# Antibody Fv design against a NUDIX domain-containing protein

Target, a Bacillota NUDIX domain-containing protein (residues unprefixed): MIKAIIIRNEKILLGKRNGTYQGKWCIPCGYVEWGEDVYDAVKRELLEETGLIIEPLDVYTVLSNFHNEEQHTVGIWFMAKEGGGELLVGDDLKEVRFFSFDDLPELAFPTDRVVLKRLKEDKLIC

Starting Fv (heavy chain H:, light chain L:, each numbered sequentially): VH: QVQLVQSGAEVKKPGSSVKVSCKASGYISPNLRFSWVRQAPGQGLEYLGYIRDMMGTINYNDKFKGRVTITADKSTSTAYMELSSLRSEDTAVYYCARILFRRSTGPSIVWGQGTMVTVSS VL: DVVMTQSPLSLPVTLGQPASISCRSSQSLLSSDRRLYFYWFQQRPGQSPRRLIYKVSKRDSGVPDRFSGSGSGTDFTLKISRVEAEDVGVYYCMQYLGRRITFGQGTKLEIK

The two are predicted to dock like this:
């Protein structure tokens, strides 16, 4: 599972899920397709699901996801910067919005909470 | 090489249902992502819907008013499209399609061979 | 949703003469990332659609060099420099972004 950290004015972009974990919020994410490079996958997923054109930067962290007993995954969180596009949700998300740490909505994934806490500690979000 | 193989042609009566299968071969992946399209005789292509099974995402063309159901089976790499309450205007060739990625060209679309569904009394 | 509009819908052409097909999208495809998902397809009688052009202007493997694609913004063009008998069929522009596929109405190319 690949994920993109997009920050504006010390707030992080989250998406309200439409499919699995419907109604809960996540750092925008998706899966690498067969034969797809991981950096291309994160660019494609953000374009498809948020309308944003992004440049993936360094990997911020890698964590194991065990929250679904039938599907264990490795999460890769990329720092990314915007290069254009307009916020427009795809089919995986109902809504996209920027949040401060103190104003976080109900999260879908415990690993996203770990990452958000670290981003706060690193003073990247308020 | 990935191939999409669809189930055979069907002749149906109005009011019945049809379920078309689409099996991916040439690799195994739990990331099932399939689109469905149809083409009536002498007409253009028409989008029916898609499934992205790992994300739990399904989208349907609203024109069909809930008559389309798209599912997937990870264990067999097979997607299904079921169209209910069949009408004569549902006579068409039904195609599955998916986007695959090649290192040299990037994204590419692969089509199944098509399934003719004929609805007649 | 993105609406794709082709013209002409019927294109009778004399063998050996050029042909040109236009496609207009309701959303701009100015970004190179969005243009990755713009295609031209050829459908010969009785066959499945075959990819002809990808990324607006790149010919697929085995596609003769008499086919070319161009365009930007909302306006895209497929050209055939010299039409041959094997080119008879229906041509579609297609866009795939957000996992929803949208098509032009198709252009039926025929030999006069």
């Amino acid at each position: 599972m690949i994920k993109a950290i997009i920050i504006r004015n010390e707030k992080i972009l989250l998406g309200k899920r439409n499919g699995t974990y419907q109604g809960k919020w996540c750092i925008p994410c998706g899966y690498v397709e067969w034969g797809e490079d991981v950096y291309d996958a994160v660019k494609r997923e953000l374009l498809e699901e948020t309308g944003l054109i992004i440049e993936p930067l360094d990997v911020y962290t890698v964590l194991s996801n065990f929250h679904n007993e039938e599907q264990h995954t490795v999460g890769i969180w990329f720092m990314a910067k915007e290069g254009g596009g307009e916020l427009l949700v795809g089919d995986d998300l109902k809504e996209v919005r920027f949040f401060s740490f103190d104003d976080l909505p109900e999260l879908a994934f415990p690993t996203d909470r770990v990452v958000l806490k670290r981003l706060k500690e690193d003073k990247l979000i308020c | 090489q990935v191939q999409l193989v669809q189930s055979g042609a069907e002749v149906k009566k109005p009011g019945s249902s049809v379920k078309v299968s689409c099996k991916a071969s040439g690799y195994i992946s739990p990331n099932l992502r399939f689109s469905w399209v149809r083409q009536a005789p002498g007409q253009g292509l028409e989008y029916l819907g898609y499934i992205r099974d790992m994300m739990g995402t399904i989208n349907y063309n609203d024109k069909f008013k809930g008559r389309v159901t798209i599912t997937a089976d990870k264990s067999t790499s097979t997607a299904y499209m079921e169209l209910s309450s069949l009408r004569s205007e549902d006579t068409a060739v039904y195609y599955c399609a998916r986007i695959l990625f090649r290192r040299s060209t990037g994204p590419s679309i692969v089509w199944g061979q098509g399934t003719m569904v004929t609805v007649s009394s | 949703d993105v609406v794709m509009t082709q013209s002409p819908l019927s294109l009778p052409v004399t063998l050996g003469q050029p042909a040109s097909i236009s496609c207009r999208s309701s959303q701009s495809l100015l970004s190179s990332d969005r243009r990755l998902y713009f295609y031209w397809f050829q459908q010969r009688p009785g066959q499945s659609p075959r990819r002809l052009i990808y990324k607006v202007s790149k010919r697929d493997s085995g596609v003769p060099d008499r086919f070319s694609g161009s365009g930007s913004g909302t306006d895209f063009t497929l050209k055939i420099s010299r039409v041959e008998a094997e080119d008879v069929g229906v041509y579609y522009c297609m866009q795939y972004l957000g996992r929803r596929i949208t098509f032009g109405q198709g252009t039926k190319l025929e030999i006069k």

All structures and binding outcomes here come from computational prediction, not measurement.

1. H:Met55 lies against target Gly30, Tyr31 and Asp92 and shares a backbone hydrogen bond with Thr20. If the starting design acquires H:Met55→Lys, which way would binding move? Prediction: Sharply downward, most likely. The variant cannot be placed reliably on the target. Despite the nearby aspartate, this site probably prefers a nonpolar side chain to a charge that must shed water. The starting design remains the incumbent.

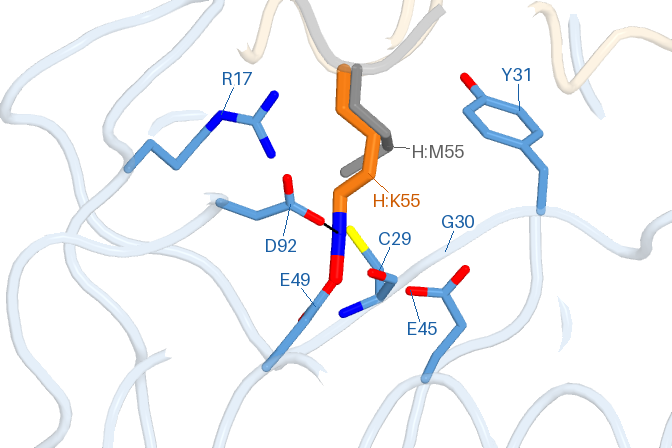
H:Met55→Lys, with the old side chain gray, the new one orange, and target residues including Gly30, Tyr31 and Asp92 blue. These views use one predicted model apiece and draw its polar contacts as dashes; only those that persist from model to model count as bonds in the text.

2. H:Phe101 rests against Glu33, Glu36 and Arg44, while H:Arg103 grazes Gly35. Which direction does affinity move with H:Phe101→Tyr and H:Arg103→Pro? Prediction: Steeply downward, so the incumbent stays. No dependable complex emerges, and the contacts do not explain why. The result applies to this pair on this background and settles nothing about either change alone.

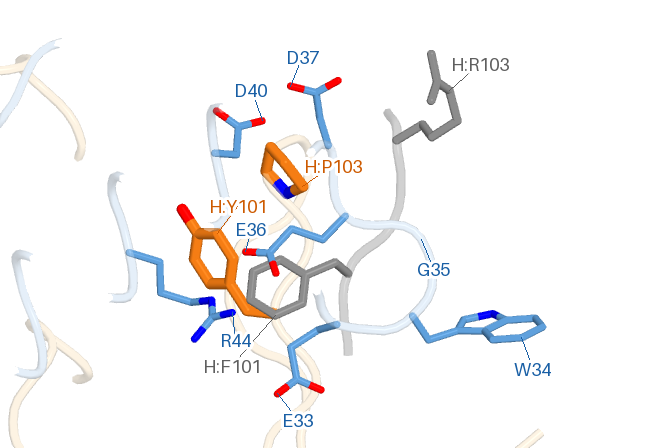
H:Phe101→Tyr and H:Arg103→Pro beside target Glu33, Gly35, Glu36 and Arg44.

3. H:Thr57 touches Asp91 and hydrogen-bonds to Asp92, and L:Arg100 forms a salt bridge with Asp91. Do H:Thr57→Ile and L:Arg100→Glu improve binding? Prediction: No, they make it much worse, and neither is kept. The binding geometry becomes uncertain. Isoleucine lacks threonine's hydroxyl, and glutamate brings negative charge toward an acidic loop, so either could be responsible.

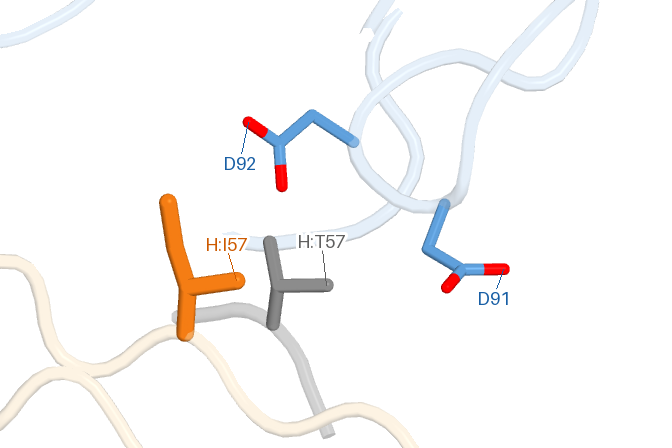
H:Thr57→Ile, laid onto the earlier design's pose, with target Asp91 and Asp92.

4. H:Arg33 forms salt bridges with Glu33 and Glu48, as H:Arg52 does with Glu45 and Asp92. H:Gly56 brushes Gly19 and Thr20, and L:Tyr96 just reaches Glu48. If the incumbent acquires H:Arg33→Gln, H:Arg52→Asn, H:Gly56→Asp and L:Tyr96→Arg, where would binding go? Prediction: Far downward, most likely, and the set is dropped. No trustworthy arrangement is found. Stripping positive charge from the heavy chain plausibly spoils its match to this acidic surface, though no change is isolated.

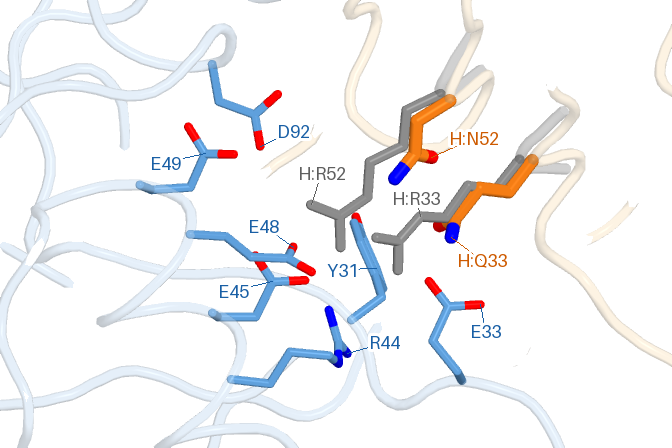
H:Arg52→Asn and H:Arg33→Gln, laid onto the earlier design's pose, with target Glu33, Glu45, Glu48 and Asp92.

5. L:Asp33 makes only glancing contact with Lys43, Leu47 and Ile53. Which direction does affinity move with L:Asp33→Met? Prediction: Downward, so the aspartate stays. The variant's placement is unclear. Such light contacts explain little, but aspartate may offer a longer-range attraction to Lys43 that methionine cannot.

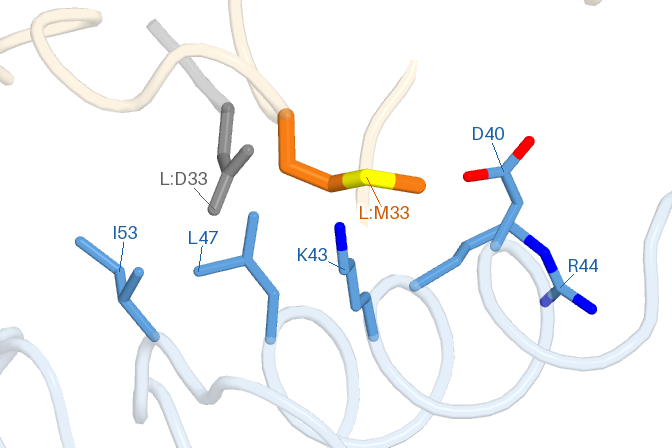
L:Asp33→Met near target Lys43, Leu47 and Ile53.

6. H:Asn31 hydrogen-bonds to Glu33, and H:Met54 leans on Tyr31. Do H:Asn31→Asp and H:Met54→Gly improve binding? Prediction: Yes, and this variant becomes the incumbent. H:Gly54 only skims Thr20 and Tyr31, but H:Asp31 and H:Pro30 now sit against Tyr31. H:Arg52 gains a salt bridge to Glu49, while L:Arg99 loses those to Glu45 and Glu49, and H:Met55 leaves Gly30. The loops may settle better around Tyr31, outweighing repulsion between H:Asp31 and nearby Glu33 and Glu45.

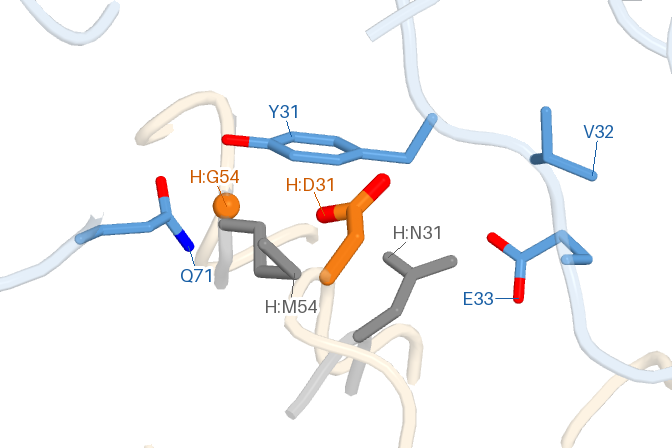
H:Asn31→Asp and H:Met54→Gly with target Tyr31, Glu33 and Gln71.

7. H:Met55 now contacts Thr20 and Tyr31, and H:Phe101 still meets Glu33, Glu36 and Arg44. L:Arg34 rests on Leu47, and L:Gly98 lightly touches Glu48 and Asp91. With H:Met55→Phe, H:Phe101→Tyr, L:Arg34→Ile and L:Gly98→Arg, which way would binding move? Prediction: Upward, most likely, and all four carry forward. H:Phe55 keeps the Thr20 backbone bond and spreads across Cys29, Gly30, Tyr31 and Asp92. L:Arg98 hydrogen-bonds to the backbone of Leu47, Glu48, Leu88 and Val89, and L:Arg99 regains Glu49. H:Tyr101 keeps the same neighbours, while L:Ile34 scarcely reaches Leu47. The broader packing and new backbone bonds are plausible causes, but this round cannot separate them.

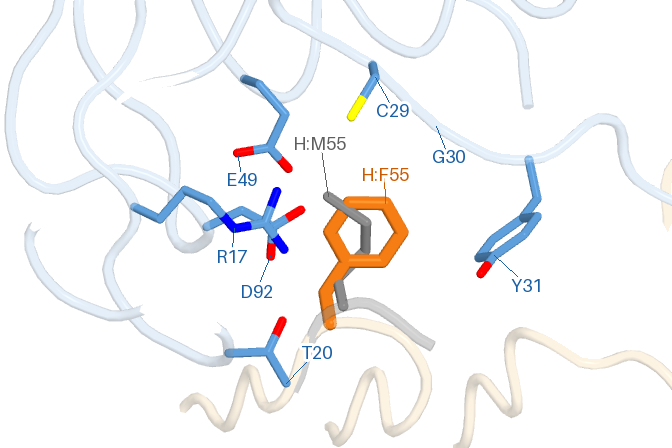
H:Met55→Phe among target Thr20, Cys29, Gly30, Tyr31 and Asp92.

8. H:Arg33 pairs with Glu33, Glu45 and Glu48 but sits near the positive Arg44, and H:Arg103 shares a backbone hydrogen bond with Gly35. Which direction does affinity move with H:Arg33→Lys and H:Arg103→Pro? Prediction: Upward, giving a new incumbent. H:Lys33, still near Arg44, retains only the Glu33 bridge, and H:Pro103 fits against Gly35. These contacts do not readily explain the gain, though proline may steady the loop. Both changes from round 2 are now present, suggesting that their effect depends on the surrounding sequence.

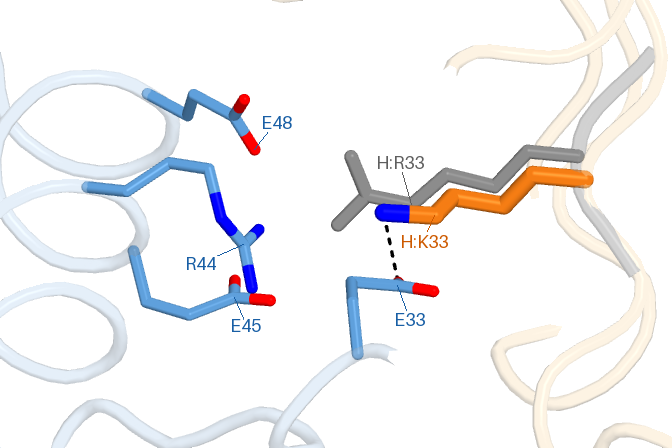
H:Arg33→Lys with target Glu33, Arg44, Glu45 and Glu48.

9. L:Arg98 bonds to the backbone of Leu47, Glu48, Leu88 and Val89, H:Asn59 grazes Asp91, and L:Leu30 and L:Ser32 have no lasting target contact. Do H:Asn59→Gly, L:Leu30→Val, L:Ser32→Glu and L:Arg98→Leu improve binding? Prediction: No, it becomes far worse, and the incumbent stands. L:Leu98 nestles against Thr50, Leu88 and Gly90, but its side chain cannot donate hydrogen bonds. Although L:Tyr37 gains a bond to Glu48, losing arginine's hold on the backbone is the likeliest cause, since contacts at the other changed positions stay the same.

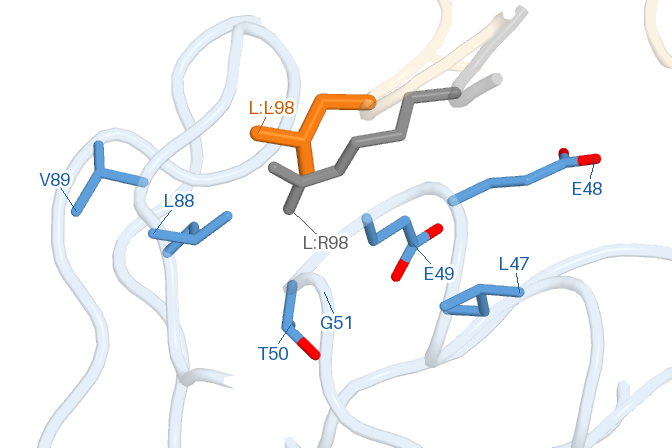
L:Arg98→Leu with target Leu47, Glu48, Thr50, Leu88 and Val89.

10. H:Phe55 covers Cys29, Gly30, Tyr31 and Asp92 and bonds to Thr20, while L:Arg99 forms salt bridges with Glu48 and Asp92. If the incumbent acquires H:Phe55→Asn and L:Arg99→Ser, where would binding go? Prediction: Probably a long way down, so both are discarded. The model finds no convincing fit. These small polar residues replace neither the ring's surface nor arginine's charge, and either loss could matter.

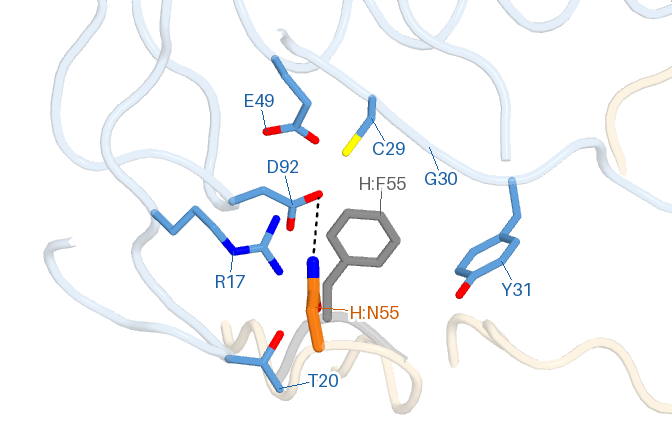
H:Phe55→Asn amid target Cys29, Gly30, Tyr31 and Asp92.

11. H:Tyr101 lies along Glu33, Glu36 and Arg44, hydrogen-bonding to the last. L:Arg98 holds the target backbone, L:Arg99 pairs with Glu48 and Asp92, and L:Leu30 lacks a consistent partner. Which direction does affinity move with H:Tyr101→His, L:Leu30→Ile, L:Arg98→Asn and L:Arg99→Asn? Prediction: Strongly downward, leaving the incumbent in place. H:His101 keeps Glu33 and Glu36 but loses Arg44, and both asparagines make only faint contact. Asparagine can donate hydrogen bonds, so the arginines' reach and charge may be what is missing, though the histidine could also contribute.

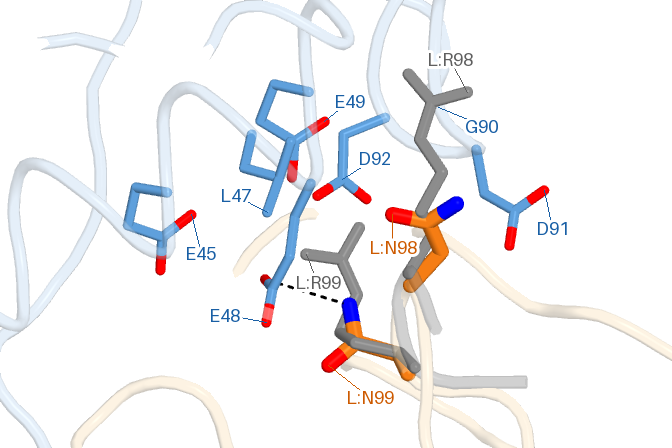
L:Arg98→Asn and L:Arg99→Asn with target Leu47, Glu48, Asp91 and Asp92.

12. H:Arg52, though close to Arg44, forms salt bridges with Glu45, Glu49 and Asp92, and H:Gly54 brushes Thr20. Do H:Arg52→Trp and H:Gly54→His improve binding? Prediction: No, they weaken it greatly, and neither is adopted. The complex is too uncertain to show new contacts. A bulky neutral ring probably suits the acidic cluster poorly, and histidine may crowd the space that glycine leaves.

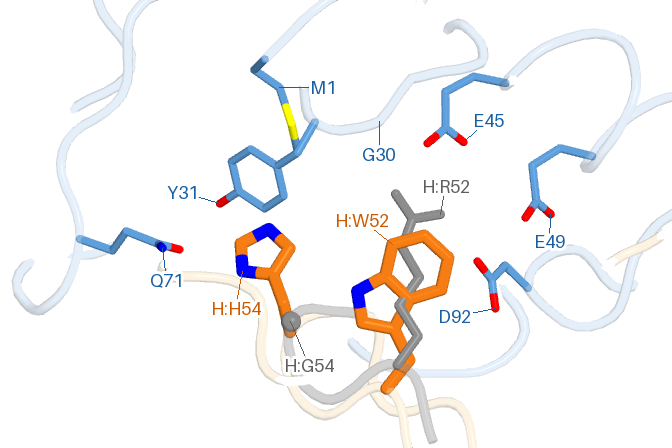
H:Arg52→Trp and H:Gly54→His with target Tyr31, Glu45, Glu49 and Asp92.

13. H:Phe34, H:Thr105, H:Ile109 and L:Val56 make no persistent contact with the target. With H:Phe34→Ile, H:Thr105→Leu, H:Ile109→Val and L:Val56→Ala, which way would binding move? Prediction: Probably nowhere; it stays about flat, and the incumbent is retained. The replacements do not engage the target either. Each could be neutral, or their effects could cancel.

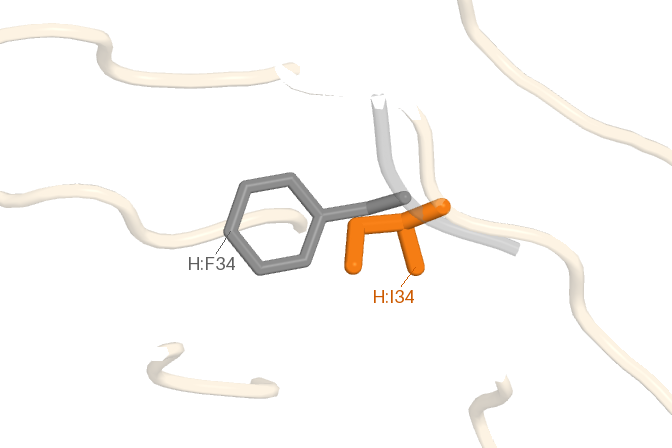
H:Phe34→Ile, with no target residue close enough to draw.

14. H:Phe34 has no regular partner on the target. Which direction does affinity move with H:Phe34→Ile alone? Prediction: Upward, and the change is kept. H:Ile34 also lacks a target partner, so contacts do not explain the gain. It may adjust the packing beneath the loop carrying H:Asp31 and H:Lys33. The other changes in round 13 apparently offset this benefit.

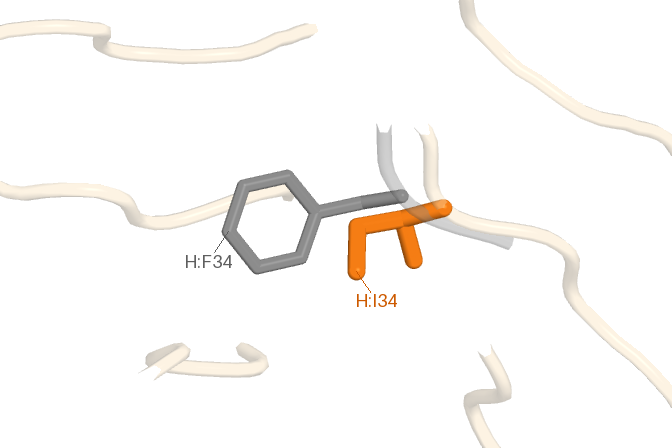
H:Phe34→Ile in close-up, with the target too distant to appear.

The round 14 design is the best overall, with a confidently modelled interface and far better predicted binding than the start. It carries H:Asn31→Asp, H:Arg33→Lys, H:Phe34→Ile, H:Met54→Gly, H:Met55→Phe, H:Phe101→Tyr, H:Arg103→Pro, L:Arg34→Ile and L:Gly98→Arg.

Final sequence: VH: QVQLVQSGAEVKKPGSSVKVSCKASGYISPDLKISWVRQAPGQGLEYLGYIRDGFGTINYNDKFKGRVTITADKSTSTAYMELSSLRSEDTAVYYCARILYRPSTGPSIVWGQGTMVTVSS VL: DVVMTQSPLSLPVTLGQPASISCRSSQSLLSSDIRLYFYWFQQRPGQSPRRLIYKVSKRDSGVPDRFSGSGSGTDFTLKISRVEAEDVGVYYCMQYLRRRITFGQGTKLEIK

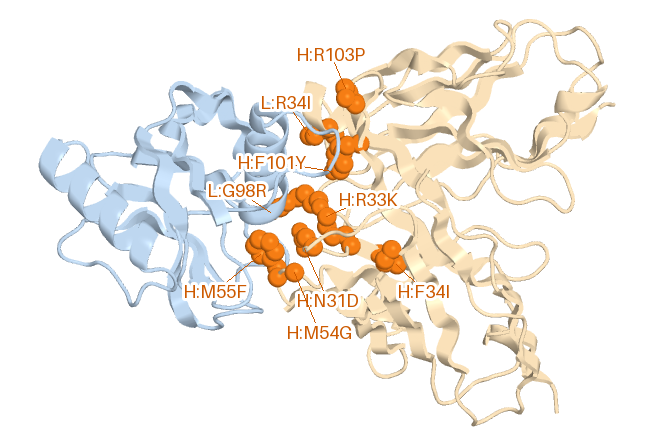
The whole final complex, with the target pale blue, the binder pale orange, and side chains that differ from the start as orange spheres.

Against this target, the predictions favor long, positive side chains facing the acidic helix and loops: H:Arg52 at Glu45, Glu49 and Asp92, H:Lys33 at Glu33, L:Arg99 at Glu48 and Asp92, and L:Arg100 at Asp91. L:Arg98 adds hydrogen bonds to the target backbone, while H:Tyr50 and H:Thr57 supply polar partners for Asp91 and Asp92.

They also favor aromatic rings, with H:Phe55 against Arg17, Cys29, Gly30, Tyr31 and Asp92, and H:Tyr101 against Glu33, Glu36 and Arg44. H:Ile34 appears to help indirectly, whereas H:Asp31, H:Gly54 and H:Pro103, like the other retained changes, are supported only in combination.

The predictions disfavor lysine at H:55 and methionine at L:33. They also disfavor combinations that put a small polar residue at H:55 or remove arginine from H:52, L:98, L:99 or L:100. Positive charge appears useful where it can reach carboxylates or backbone oxygens without displacing nonpolar packing.